The target was a ricin B lectin domain-containing protein from Pseudonocardiaceae.

Target sequence: MRRTIAAIALVLGATAPAASAHAAEGDFIDRYHNVATGRMLDDSFEHGLRVMPDYGNDHQAWHVHPWEDGAVEIRNVATDRCLDDSFEFGLRTHPCNQMAFQNWFGIVWEDKTVTLVNKVTGRAVDDSFEHGLRSFERNDGPWQRW

Starting minibinder: MSELEIYREALKLFSLAEIARHVQFYQAQRARVKHPDSIEFYDDMIELSTEAYYEKARELAAQ

Backbone model:
Amino acid sequence: MRRTIAAIALVLGATAPAASAHAAEGDFIDRYHNVATGRMLDDSFEHGLRVMPDYGNDHQAWHVHPWEDGAVEIRNVATDRCLDDSFEFGLRTHPCNQMAFQNWFGIVWEDKTVTLVNKVTGRAVDDSFEHGLRSFERNDGPWQRW
Amino acid sequence: MSELEIYREALKLFSLAEIARHVQFYQAQRARVKHPDSIEFYDDMIELSTEAYYEKARELAAQ
């Protein structure tokens, strides 16, 4: 699986880059399996964003589209909604809007796992049995590796 | 603050060209999505971003 290394740039949601008019290089489908918990990132209209056992279905498949600044949009194949983090609403899926709240940097580690860091909030996608799925302060631990 | 108010304020920070690109994006998404919740969102965003476009245009014309 190819992972995009992205430069981190703090940009408020109001200045999202206009990347799609220039070739969408390296679009791919990915699945996010948490190293610490073994649970899959999952979206459905019925349940929203959550983690579930690996069912091998489109609810657990994500279309990844890179922007020119190295951030990515992460859109669920089944629901067509984007991974989104904000201080107001927290980690969620939301209709794709090309605002920076839906832009993520994928920090790829030597073992090919990725930490997904929100461009606006600086928080990482994190799963643990103690706290469940959330955005949380980046700590590079196995709960934030997918 | 409501979600639409957050987006309205964010759009005010965009250039006229950026607002126009967002209008076009929301229109393109509206044409392809099927779920009622997504349809409602893009209908709202088309209206909101179109308003932001003309507001910015009037401001620039007054300078």
């Amino acid at each position: 699986m190819r992972r995009t290394i992205a430069a981190i740039a703090l940009v408020l949601g109001a200045t999202a880059p206009a990347a799609s008019a220039h070739a969408a290089e390296g679009d791919f489908i990915d699945r996010y399996h948490n190293v610490a918990t073994g649970r899959m990132l999952d979206d459905s209209f019925e349940h929203g964003l959550r983690v579930m056992p690996d069912y091998g279905n489109d609810h657990q498949a994500w279309h990844v589209h890179p922007w020119e600044d190295g951030a990515v949009e992460i859109r669920n194949v089944a629901t067509d909604r984007c991974l989104d983090d904000s201080f107001e609403f927290g980690l969620r899926t939301h209709p794709c809007n090309q605002m920076a709240f839906q832009n993520w940097f994928g920090i790829v580690w030597e073992d090919k796992t990725v930490t997904l860091v929100n461009k606006v909030t600086g928080r990482a996608v994190d799963d643990s049995f103690e706290h469940g799925l959330r955005s949380f302060e980046r700590n590079d631990g196995p709960w934030q590796r997918w | 603050m409501s979600e639409l108010e957050i987006y309205r304020e964010a759009l005010k920070l965009f250039s006229l060209a950026e607002i126009a690109r967002h209008v076009q994006f929301y229109q393109a998404q509206r044409a392809r999505v099927k779920h009622p919740d997504s349809i409602e969102f893009y209908d709202d965003m088309i209206e909101l971003s179109t308003e932001a476009y003309y507001e910015k245009a009037r401001e620039l014309a007054a300078q």

Every structure and outcome here was computed rather than measured, so each statement about binding is a prediction from a modelled interface.

## Variant 1

We begin with four binder changes: glutamate 3 to threonine, leucine 11 to tyrosine, phenylalanine 25 to histidine and phenylalanine 41 to glutamine. Predicted affinity decreased. Across the binder's three helices, Glu3 had paired with target Arg92, Leu11 had touched Met99, and the phenylalanines had covered target residues 94 to 98. No reliable pose emerged, and the starting design remained the template.

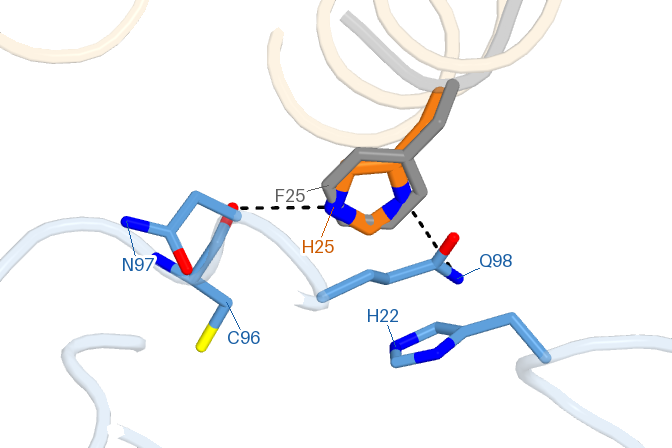
Phenylalanine 25 to histidine near target His22, Cys96, Asn97 and Gln98, with the old side chain gray, the new orange and the target blue. Here and below, any dashes link polar atoms that lie close in one sampled model; the description keeps to bonds found in a majority of the models.

## Variant 2

Valine 23 to isoleucine, in helix 2, was predicted to be helpful. Neither side chain kept steady contact with the target, and binder Arg21 lost its hydrogen bond to target Gln98, so the contacts did not explain the gain. This became the template.

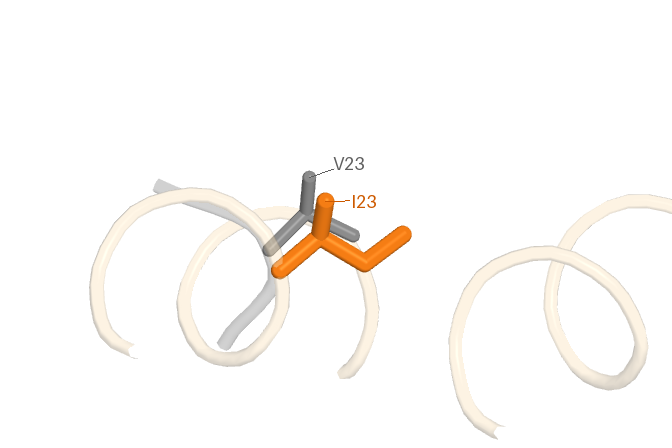
Valine 23 to isoleucine, with no target residue near enough to draw.

## Variant 3

Next came leucine 13 to serine, histidine 22 to glutamine, phenylalanine 25 to threonine and phenylalanine 41 to tyrosine. The variant was far inferior by the score and had no dependable pose. All four original residues had rested against the target, with His22 and Phe25 sharing its Gln98. Smaller, polar replacements may have stripped away too much packing.

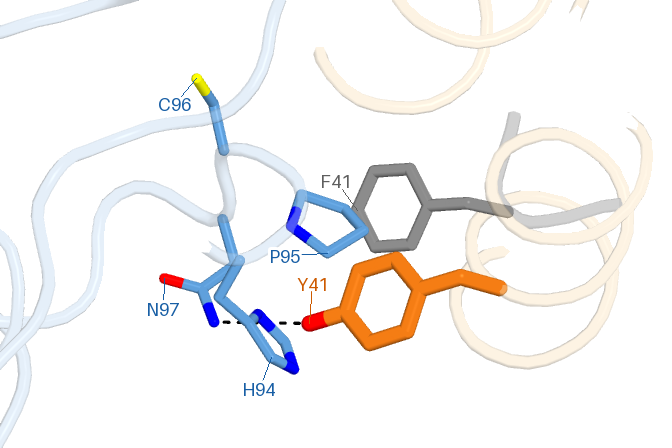
Phenylalanine 41 to tyrosine beside target His94, Pro95, Cys96 and Asn97.

## Variant 4

Alanine 10 to aspartate, leucine 13 to isoleucine, glutamate 18 to serine and phenylalanine 25 to histidine together lowered predicted affinity sharply. Ala10 and Leu13, in helix 1, had lain near target Gly13, while Glu18 had no lasting partner. The pose became uncertain, perhaps partly because histidine replaced the hydrophobic ring over target Cys96 to Gln98.

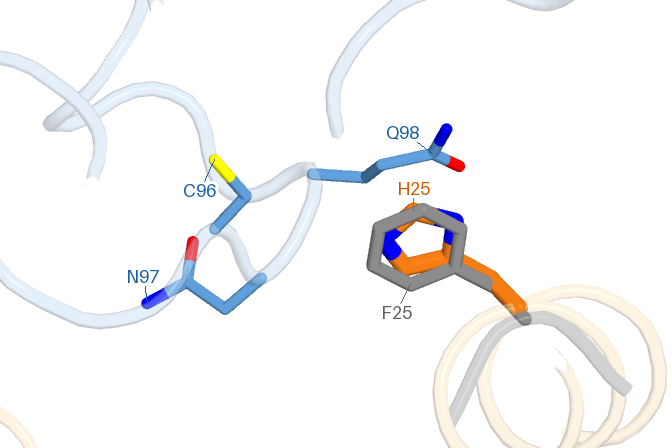
Phenylalanine 25 to histidine, overlaid on the earlier pose, with target Cys96, Asn97 and Gln98.

## Variant 5

This variant combined glutamate 3 to tryptophan, isoleucine 6 to valine, leucine 13 to phenylalanine and phenylalanine 41 to glutamine. It was predicted to be very harmful, and could not be placed reliably. Tryptophan could not reproduce Glu3's salt bridge to target Arg92, and valine offered less bulk where Ile6 had met target Glu88 and Phe89. No single cause was isolated.

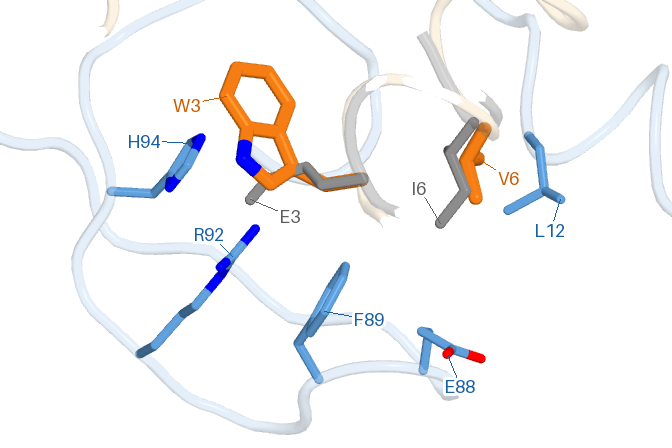
Glutamate 3 to tryptophan and isoleucine 6 to valine, overlaid on the earlier pose, near target Glu88, Phe89, Arg92 and His94.

## Variant 6

Phenylalanine 25 to tyrosine and glutamine 29 to arginine, both in helix 2, were inferior by the score. Yet Tyr25 kept the ring's packing and hydrogen-bonded to the target's Cys96 backbone. Where Gln29 had no steady contact, Arg29 made a salt bridge and a backbone hydrogen bond with target Asp80. It also approached target Arg75, and repulsion may have offset those gains.

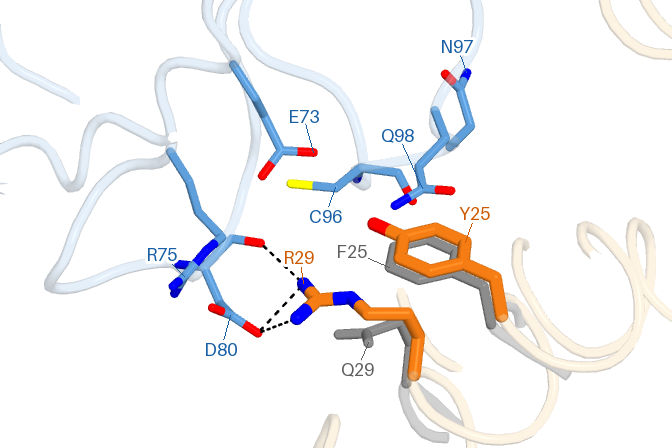
Phenylalanine 25 to tyrosine and glutamine 29 to arginine, with target Arg75, Asp80 and Cys96 to Gln98.

## Variant 7

Phenylalanine 25 to tyrosine and glutamine 29 to arginine returned, joined in helix 3 by serine 38 to aspartate and glutamate 47 to lysine. Predicted affinity increased greatly. Tyr25 and Arg29 made the same contacts as in variant 6, so the added pair made the difference.

Ser38 had only grazed target Phe45, whereas Asp38 formed a salt bridge with target Arg81. That seemed the likelier explanation, since position 47 had no steady contact before or after, but the two were never separated. Binder Ile6 and Tyr7 also reached target Phe101, and binder His22 gave up packing on Met99 while gaining a hydrogen bond to the Gln98 backbone. All four changes entered the template.

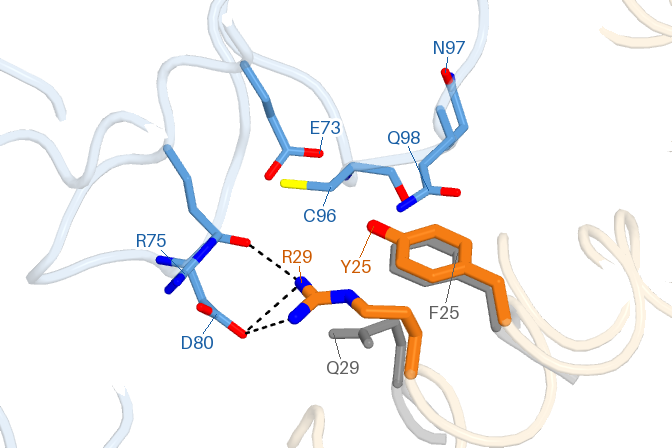
Phenylalanine 25 to tyrosine and glutamine 29 to arginine in this variant, near target Arg75, Asp80 and Cys96 to Gln98.

## Variant 8

Glutamate 3 to arginine, tyrosine 7 to isoleucine, arginine 29 to asparagine and tyrosine 42 to glutamine were collectively predicted to be very harmful. No trustworthy pose remained. Position 3 now carried the same charge as its former partner, target Arg92. Isoleucine lacked the hydroxyl that Tyr7 had offered target Arg92, His94 and Asn97, and asparagine could not form a salt bridge with Asp80.

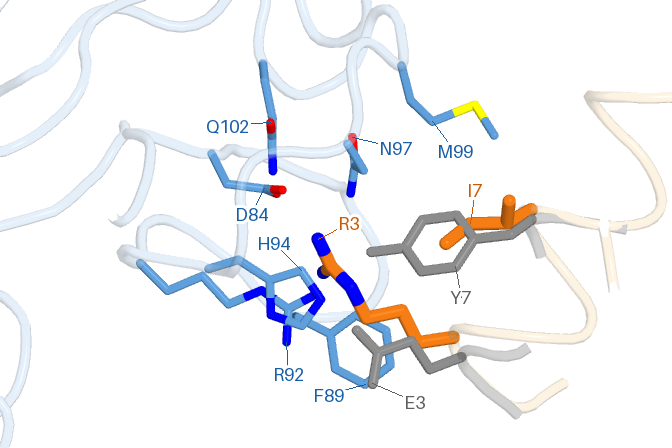
Glutamate 3 to arginine and tyrosine 7 to isoleucine, overlaid on the earlier pose, near target Phe89, Arg92, His94 and Asn97.

## Variant 9

With histidine 22 to leucine alone, predicted affinity decreased steeply. This helix 2 histidine had leaned on target Gln98 and hydrogen-bonded to its backbone. Leucine's side chain cannot make that bond, which may be why the model found no convincing pose.

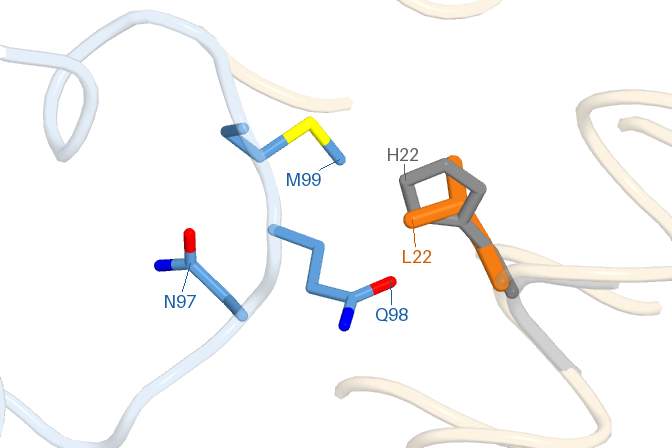
Histidine 22 to leucine, overlaid on the earlier pose, beside target Asn97, Gln98 and Met99.

## Variant 10

Another single change, phenylalanine 41 to aspartate, was far inferior by the score and left the pose unresolved. From helix 3, the ring had covered target His94, Pro95 and Asn97. A short, charged side chain probably could not replace that broad hydrophobic surface.

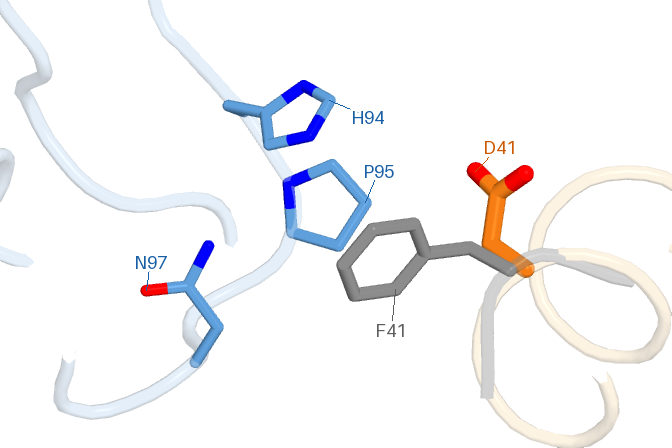
Phenylalanine 41 to aspartate, overlaid on the earlier pose, with target His94, Pro95 and Asn97.

## Variant 11

Here the changes were histidine 35 to arginine, aspartate 37 to threonine, aspartate 38 to arginine and phenylalanine 41 to tyrosine. Predicted affinity fell a long way, and the binder adopted a different pose. Loop position 35 left target Phe45, and positions 37 and 38 left target Arg81. Arg38 paired with target Glu88 instead, which Tyr41 merely brushed. The new salt bridge apparently could not compensate.

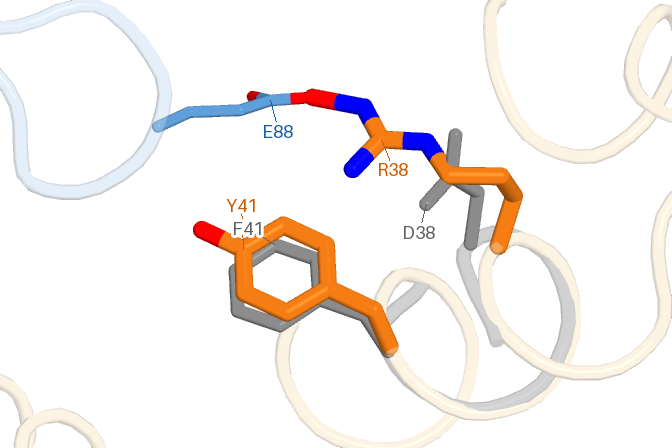
Phenylalanine 41 to tyrosine and aspartate 38 to arginine near target Glu88, with the old binder overlaid on the new pose.

## Variant 12

Phenylalanine 14 to leucine, in the first loop, and tyrosine 26 to phenylalanine, in helix 2, were predicted to be strongly harmful. Leu14 lost the contact with target Met99. Phe26 still touched target Asn97 but had no hydroxyl for its backbone. The pose shifted, and binder Glu3 left target Phe89 and Arg92 while bonding to Asn97. Either conservative change could have been responsible.

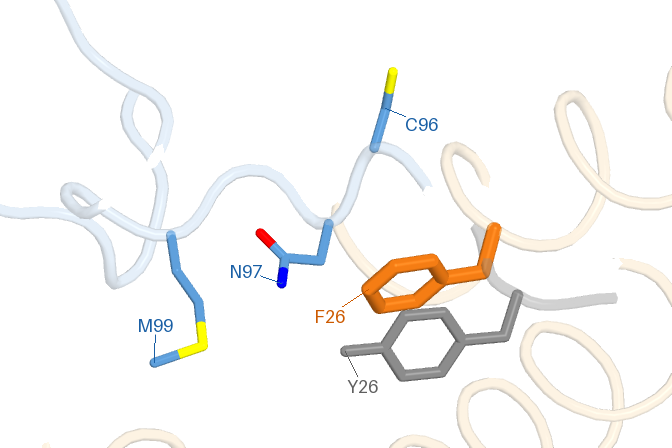
Tyrosine 26 to phenylalanine near target Cys96, Asn97 and Met99.

## Variant 13

Alanine 10 to isoleucine and leucine 13 to lysine, both in helix 1, increased predicted affinity. Ala10 had scarcely reached target Met99, but the larger Ile10 nestled against both Met99 and Phe101. Position 13 had no steady contact in either design, so added hydrophobic packing was the plausible, though unproven, explanation. Both changes were carried forward.

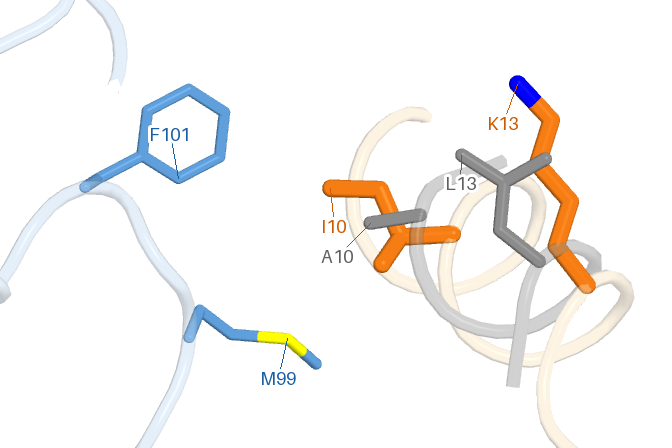
Alanine 10 to isoleucine and leucine 13 to lysine, with target Met99 and Phe101.

## Variant 14

The combination of glutamate 3 to tyrosine, isoleucine 6 to leucine, isoleucine 10 to glutamate and tyrosine 42 to tryptophan was far inferior by the score. Its placement was uncertain. It removed the charge facing target Arg92, introduced one where Ile10 had met Met99 and Phe101, and deleted the hydroxyl that had bonded to the target's Cys96 backbone. Any of these might have mattered.

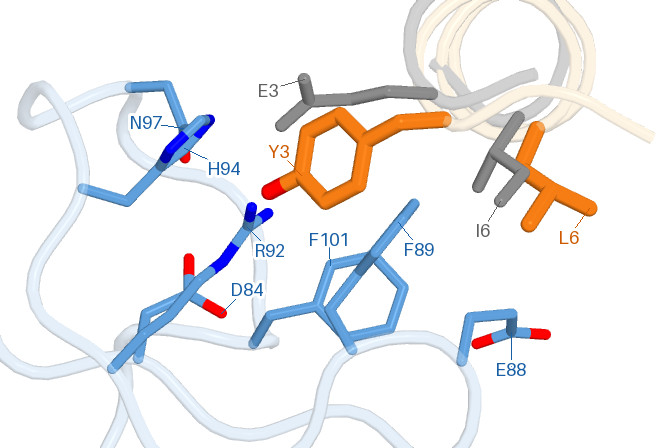
Glutamate 3 to tyrosine and isoleucine 6 to leucine, overlaid on the earlier pose, near target Glu88, Phe89, Arg92 and Phe101.

## Variant 15

Predicted affinity decreased markedly with arginine 21 to leucine, tyrosine 25 to asparagine, histidine 35 to leucine and phenylalanine 41 to isoleucine. Arg21 had hydrogen-bonded to target Gln98, and the three rings had lain against target Phe45 and residues 94 to 98. Losing so many flat surfaces may explain the lack of a credible pose.

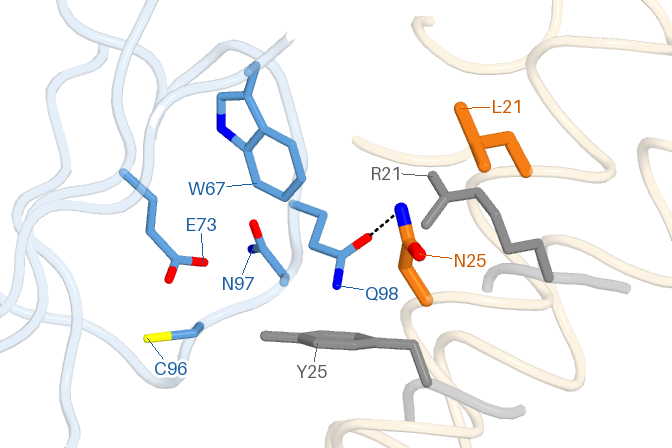
Tyrosine 25 to asparagine and arginine 21 to leucine, with target Trp67, Glu73 and Cys96 to Gln98.

## Variant 16

Phenylalanine 41 to serine, by itself, was predicted to be very harmful. Serine retained target Pro95 but lost His94 and Asn97. Far away, binder Glu3 exchanged its His94 bond for other contacts and neared the like-charged target Asp84, while binder Ile10 left Phe101 and Phe14 left Met99. Since a neutral replacement also fared badly, losing the ring itself seemed costly.

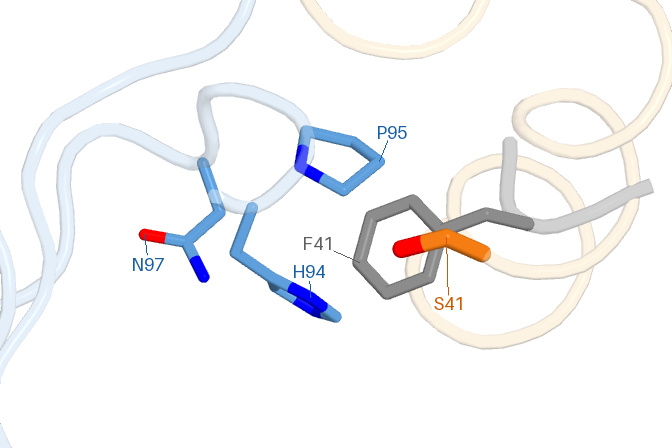
Phenylalanine 41 to serine beside target His94, Pro95 and Asn97.

## Variant 17

Isoleucine 10 to methionine, leucine 11 to methionine, histidine 22 to tyrosine and arginine 29 to glutamine produced a large drop in predicted affinity. No reliable pose was found. Flexible methionines replaced two branched side chains on target Met99, while the binder's links to the Gln98 backbone and Asp80 were altered too, so the cause stayed open.

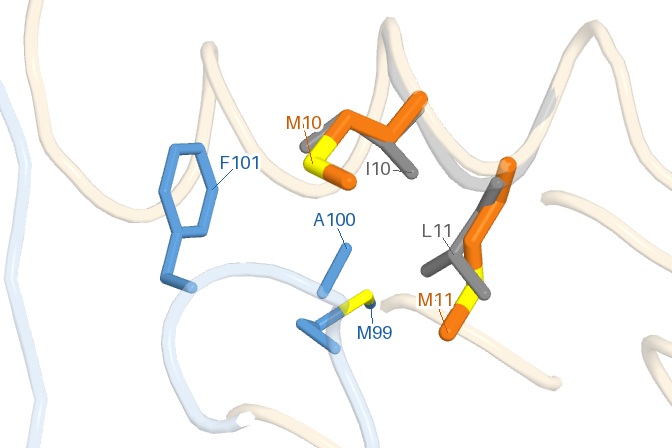
Isoleucine 10 and leucine 11 to methionine, overlaid on the earlier pose, with target Met99, Ala100 and Phe101.

## Variant 18

Tyrosine 7 to tryptophan, arginine 32 to isoleucine, phenylalanine 41 to leucine and tyrosine 42 to aspartate proved much inferior by the score, without a dependable pose. Tyr7 had bonded to target His94, Arg32 had paired with Asp80, and both helix 3 rings had rested on Pro95. The replacements probably disturbed several of these anchors at once.

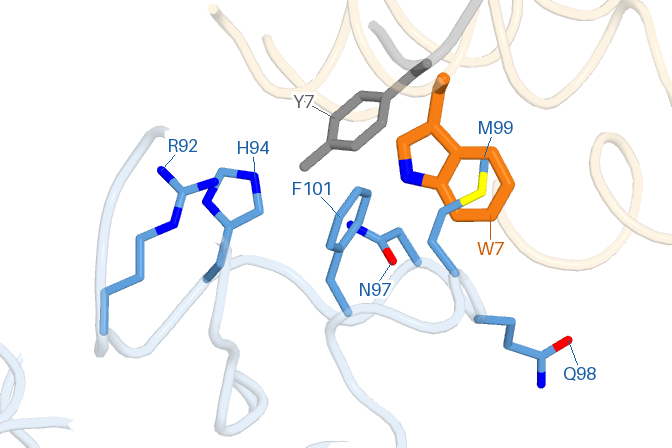
Tyrosine 7 to tryptophan, overlaid on the earlier pose, near target His94, Asn97, Met99 and Phe101.

## What the predictions favored

The best design was variant 13, which kept the changes from variants 2 and 7. It was far superior to the start by the score, with a confidently modelled interface.

Final sequence: MSELEIYREILKKFSLAEIARHIQYYQARRARVKHPDDIEFYDDMIKLSTEAYYEKARELAAQ

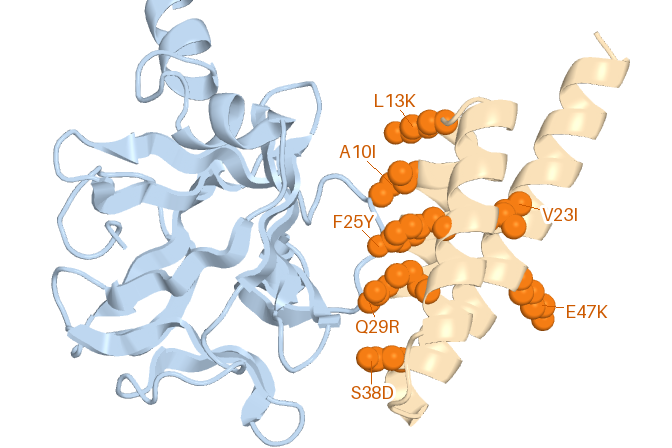
The final complex, with the target pale blue, the binder pale orange and side chains differing from the start as orange spheres.

The predictions favored a binder covering target His94 to Phe101. The clearest evidence supported a large hydrophobic ring at binder position 41 and a hydrogen-bonding histidine at 22. Grouped changes and modelled contacts also suggested tyrosines at 7, 25, 26 and 42 for packing and, at most of these, hydrogen bonding, with hydrophobic Ile6, Ile10, Leu11 and Phe14 around target Met99 and Phe101.

Around this core, they favored matched charges: binder Glu3 with target Arg92, Asp38 with Arg81, and Arg29 and Arg32 with Asp80, although Arg29 appeared in an improvement only alongside Asp38 and Lys47. They disfavored small polar residues at 41, leucine at 22, and combinations that reversed those acidic charges or removed the interface's rings and hydroxyls.